Client: The target is L antigen family member 3, from Cercopithecidae.

Target sequence: MRDADADAGGGADGGAGTLSVPFPTPLEAEIAHGSLVPDAEPHQRVVGKDLTVSGRILAIRWKAEDCRLLRISVINFLDHLSLVVRTMQRFGPPVSR

Starting binder: MLVRFDLELSPEEFLRFLRSLFRAYAARYGGGGSEEEIRVLESYLAHLENSNLTFRISFEIYDSDGFLEIFERFFEELRRRQ

Here is the predicted structure of the unmutated complex.
């Protein structure tokens, strides 16, 4: 860990970004949001992740002080997204009243 | 190095992006996403194929270890289609 001296400078070596994931219906977007939010970032002090839903779009925002932690967070999210999508494909979105 | 990309992708283009990302990550660092995860997303994205839905990816990253350099040609191709 060469950059231990970057306590305050961690943000300068990191990054930020967004991913917008479309779903066929607003219900599916809402379900995906609920399934993915409970897995909040375990390193939230150095990686921020925020999930919002608007209509059929699930938007994910990242901000991280370390590009390696950012990459790990993005990759893990994509893994979790695939699990959520698999569940919805096999069983369909739960119908809620 | 500061790397910046802002892309709007069809489901097919997003799948190609994911394949490149997971392959590069596994080659450079080991682990990460797998072919199984890509196959699952491929099936889902096929259901979106006849929609006008698009994915949006916008990142600004200080790529200090050069991970994103191997994507340079791929990012060029995607930008050309925008």

Consultant: All structures and binding effects here come from computation, not experiment.

Client: Is complex formation favoured or disfavoured by the binder mutations L41K, L53A and F55M?

Consultant: Strongly disfavoured, by prediction. Originally, L41 rests against target S82, L53 against target P22, and F55 against target V21 and P22. The variant has no reliable placement, perhaps because it trims nonpolar cover while introducing a charge.

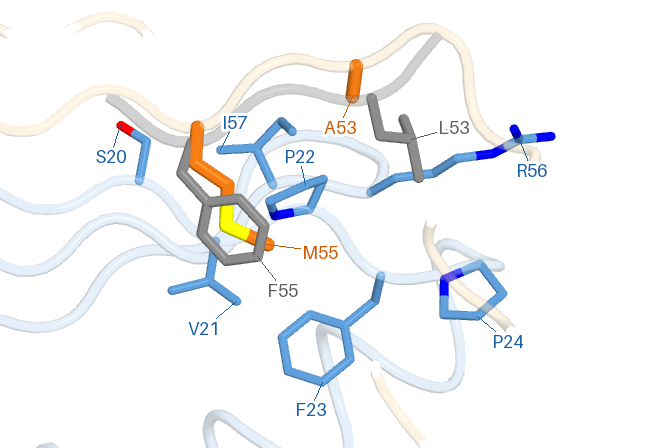
F55M and L53A near target V21 and P22, with old side chains gray, new ones orange and target residues blue. Throughout, dashed lines are the polar contacts of just the one model drawn; some don't hold up in repeat predictions, and the text doesn't count them.

Client: Would a Y25W, Y44L and Y62G variant be preferred over the starting design?

Consultant: No, the start is predicted to bind far better. Y25 meets target I75. Y44 hydrogen-bonds to the target's P22 backbone and covers its F23, P24, V85 and Q89, while Y62 lies along target A12 to G14. The new arrangement is uncertain, so no single mutation can be blamed.

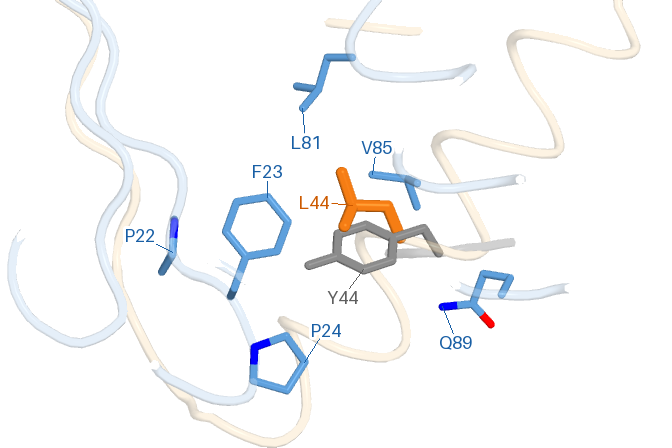
Y44L near target P22, F23, P24 and V85.

Client: Will H47Y, F59H and Y62S let the binder engage more strongly?

Consultant: No, much less strongly in the prediction, with no dependable pose. H47 only grazes target Q89, but F59 sits among target G17, W62, L70 and V74. Polar histidine probably suits that greasy patch poorly, and serine removes the ring at binder position 62.

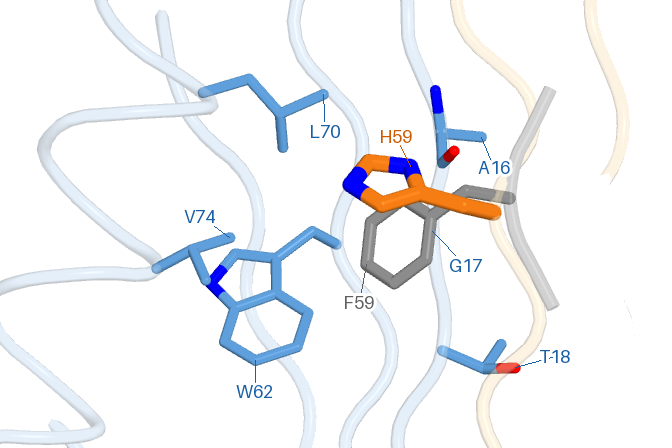
F59H near target G17, W62, L70 and V74.

Client: Does a variant with E37V, L41F and S43R outperform the start?

Consultant: Yes, it is predicted to outperform it and becomes the current lead. In the binder's second helix, V37 keeps contact with target S82 while removing a negative charge beside target D79. F41 reaches target L81 as well as S82. Less repulsion and fuller packing plausibly outweigh the loss of S43's hydrogen bond to target Q89, which R43 merely brushes.

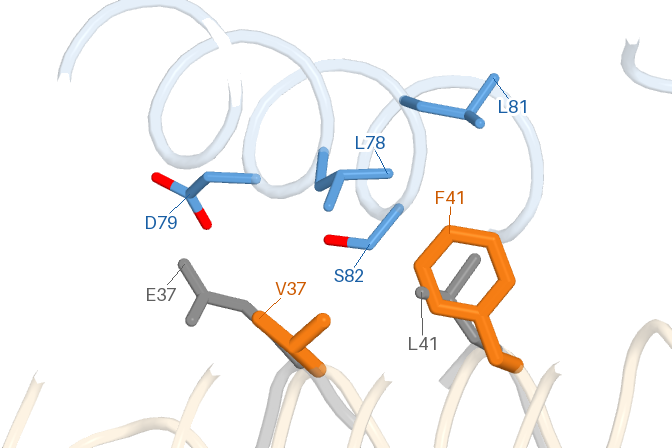
E37V and L41F near target D79, L81 and S82.

Client: Is complex formation favoured by adding Y29Q and F59N?

Consultant: It is predicted to be heavily disfavoured. Y29 hydrogen-bonds to target R71, and F59 lies against target G17, T18, W62 and V74. Neither smaller, polar replacement holds a contact. The binder shifts, and its D63 loses a salt bridge to target R71.

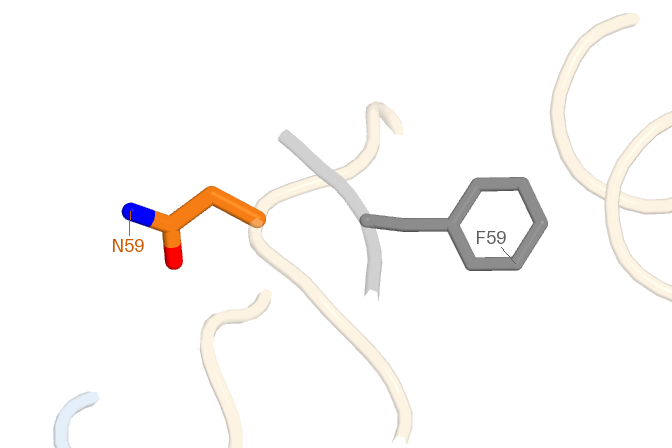
F59N, with the old binder laid onto the new pose and no target residue near enough to draw.

Client: Would F59N with E60S be preferred over the current lead?

Consultant: No, the lead is expected to bind far better. The binder again shifts, and both positions lose contact, including E60's backbone hydrogen bond to target A16. F59N is common to both shifted variants, suggesting that the ring helps seat this strand.

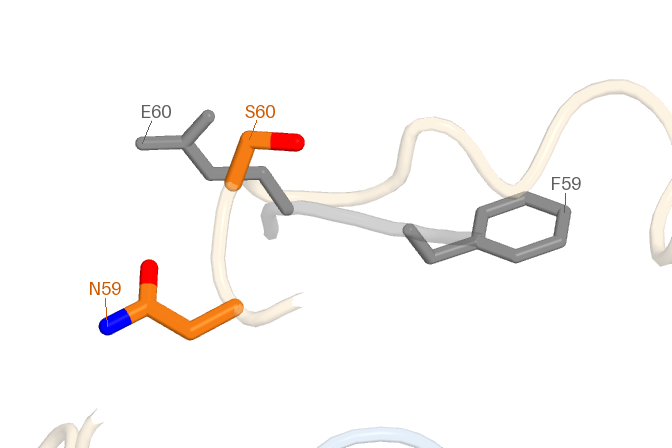
F59N and E60S, with the old binder laid onto the new pose and no target residue near enough to draw.

Client: Will L18N and F41Q strengthen engagement?

Consultant: No, predicted engagement is much weaker. L18, in the first helix, leans on target L78, which N18 scarcely reaches. Q41 gains a hydrogen bond to target S82 but gives up target L81. That bond apparently cannot repay the lost contact with these leucines.

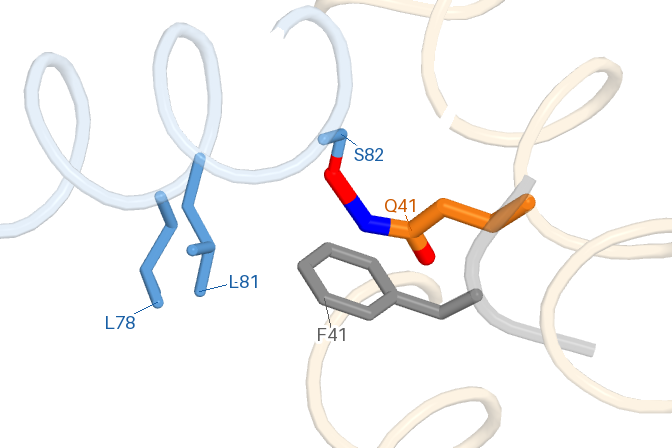
F41Q near target L78, L81 and S82.

Client: Does the F22L and H47E variant outperform the current lead?

Consultant: Yes, it is predicted to, and it becomes the current lead. L22 retains F22's contact with target I75 but not L78, and E47 only skims target Q89. An unfavourable approach of binder R28 to target R71, both positive, disappears, though so does Y29's packing there. The contacts do not clearly explain the gain.

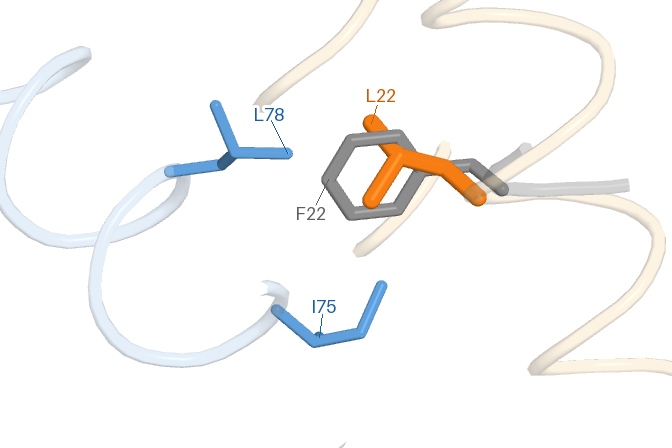
F22L near target I75 and L78.

Client: Is complex formation favoured or disfavoured by Y25Q, A46R and R79E?

Consultant: Neither; predicted binding is about the same, so the lead stays. Y25 spans target R71, I72 and I75. Q25 keeps I75 and hydrogen-bonds to R71, while binder F41 picks up target L78, so gains may offset losses. Binder positions 46 and 79 make no lasting target contact either way.

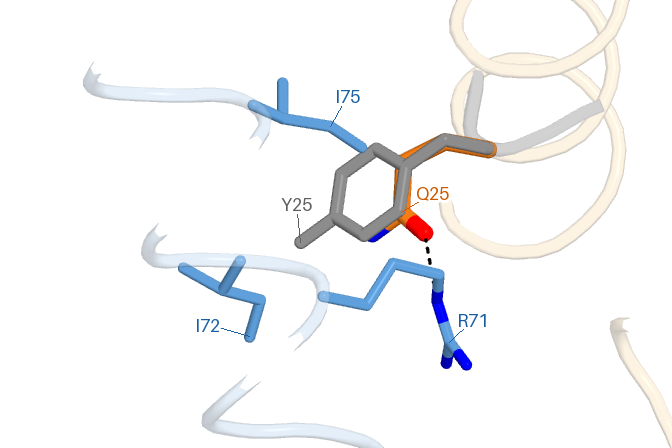
Y25Q near target R71, I72 and I75.

Client: Would R43M with F59Y be preferred?

Consultant: No, the current lead is predicted to bind better. Binder position 43 remains marginal beside target Q89. F59 touches target G17, T18 and W62, whereas Y59 keeps only G17. The added hydroxyl may fit poorly, even though binder S58 gains a hydrogen bond to target T18.

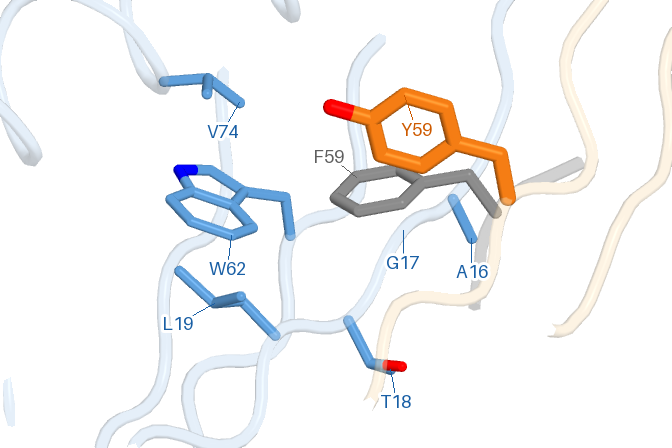
F59Y near target G17, T18 and W62.

Client: Will Y44R and F55R let the binder engage more strongly?

Consultant: No, far less strongly by prediction, and the placement is unreliable. In the current lead, Y44 covers target V85, and F55 covers target V21 and P22. These nonpolar partners offer little to compensate for burying arginine's charge.

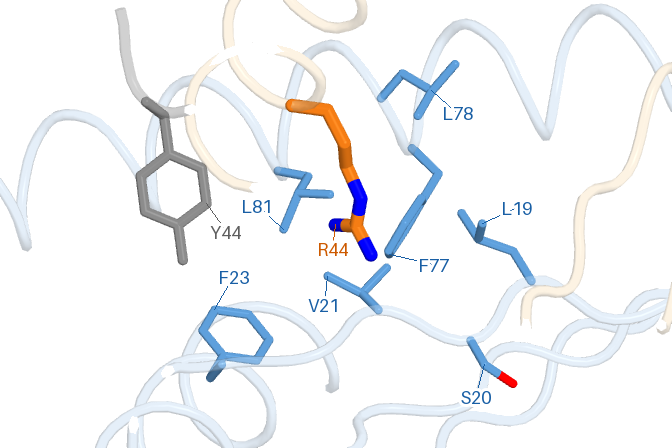
Y44R near target V21, F23 and L81, with the variant laid onto the earlier pose.

Client: Does a variant with R56Y, F59Y and D65W outperform the current lead?

Consultant: No, it is predicted to underperform badly, without a trustworthy pose. R56 pairs with target S20 through the backbone, which tyrosine could also do. Likelier costs are disturbing F59's fit against target W62 and removing D65's salt bridge to target R71.

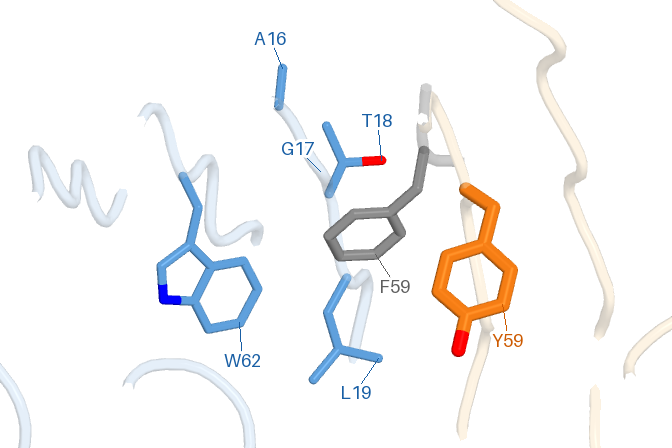
F59Y near target G17, T18 and W62.

Client: Is complex formation favoured by L53Y, F55V and D65L?

Consultant: It is sharply disfavoured in the prediction. Y53 keeps L53's contact with target P22 and adds a hydrogen bond to target R56. However, the smaller V55 loses target V21, and L65 forfeits the salt bridge to target R71. Those losses probably dominate.

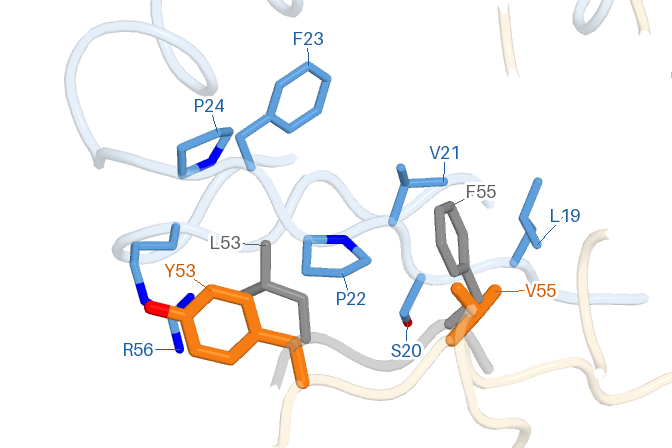
L53Y and F55V near target V21, P22 and R56.

Client: Would F55D with S58H be preferred?

Consultant: No, the current lead should bind far better, going by the prediction, and the variant's position is unresolved. Aspartate brings a charge where F55 covers target V21 and P22, a likely mismatch. Histidine adds bulk where S58 pairs backbones with target T18.

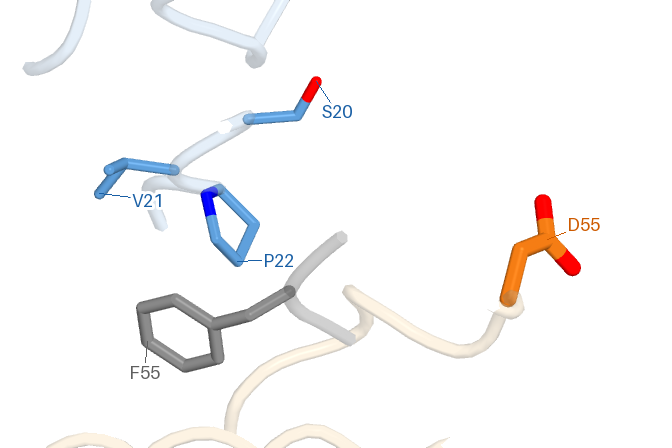
F55D near target S20, V21 and P22, with the variant laid onto the earlier pose.

Client: Will I57S and F59Y strengthen engagement?

Consultant: No, it is predicted to be much weaker, with no convincing placement. I57 has only glancing contact with target T18 and L19, but its nonpolar bulk may support the binder's strand. Tyrosine again replaces the F59 ring beside target W62, so the effects cannot be separated.

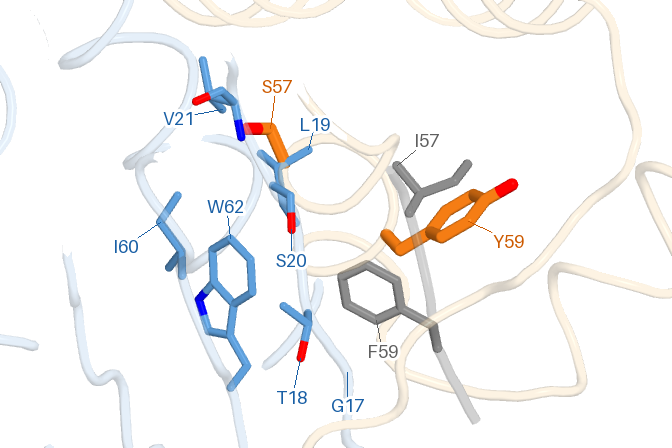
I57S and F59Y near target T18, L19 and W62, with the variant laid onto the earlier pose.

Client: Does the L22G, E60Q and Y62K variant outperform the current lead?

Consultant: No, its predicted binding is far poorer. Glycine abandons L22's contact with target I75 and may loosen the helix. Q60 preserves the backbone bond to target A16. K62 still touches target D13 but lacks Y62's backbone bond to target G14.

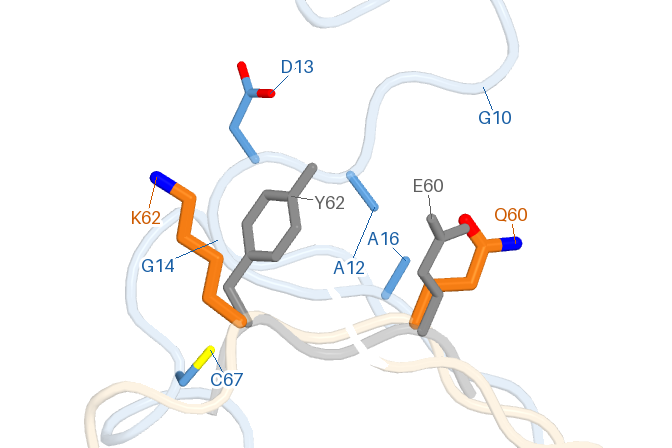
Y62K and E60Q near target D13, G14 and A16.

Client: Is complex formation favoured or disfavoured by Y25I, E36W and L53Y?

Consultant: Greatly disfavoured, by prediction. Y53 extends from target P22 to F23 and P24, hydrogen-bonding to the latter's backbone. But W36 cannot make E36's salt bridge to target R86, I25 loses target I72, and binder L22 slips off target I75. The added loop contacts seem insufficient to compensate.

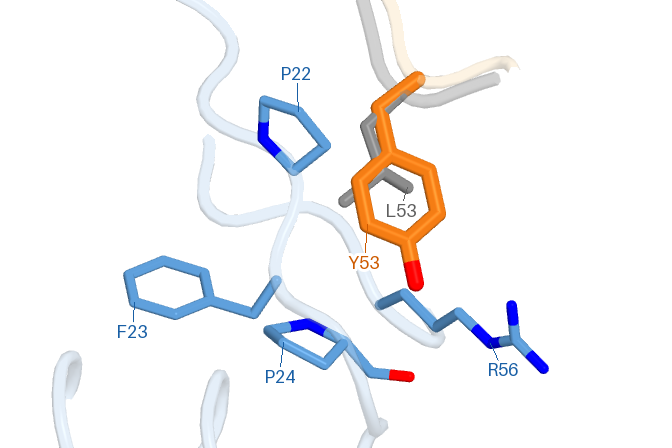
L53Y near target P22, F23 and P24.

Client: Which design is best overall?

Consultant: The one carrying E37V, L41F, S43R, F22L and H47E. It is predicted to bind far better than the start, with a confidently modelled interface.

Final binder: MLVRFDLELSPEEFLRFLRSLLRAYAARYGGGGSEEVIRVFERYLAELENSNLTFRISFEIYDSDGFLEIFERFFEELRRRQ

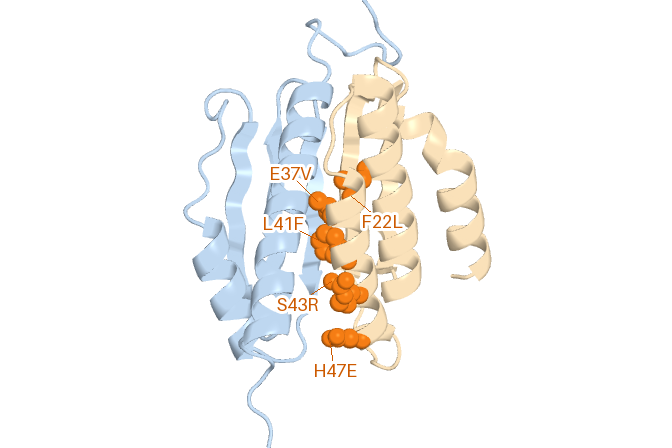
The final complex, with the target pale blue, the binder pale orange and side chains changed from the start as orange spheres.

Client: What does this target want from a binder?

Consultant: The predictions favour a strand whose backbone, at binder positions 56, 58, 60 and 62, pairs with target S20, T18, A16 and G14. They favour phenylalanine at binder 55, over target V21 and P22, and at binder 59, against target W62.

Along the target's helix, they favour nonpolar binder residues: L18 and L22 by target L78 and I75, F41 by target L81, Y44 by target V85, and uncharged V37 near target D79. Acidic residues suit the target's arginines, with binder E36 facing R86 and binder D63 and D65 facing R71. Binder position 25 appears to accept tyrosine or glutamine.

They argue against putting polar or charged groups on the nonpolar patches, placing an acid beside target D79, or giving up salt bridges for extra loop contacts. Since the mutations come in groups, each single-position preference remains an inference.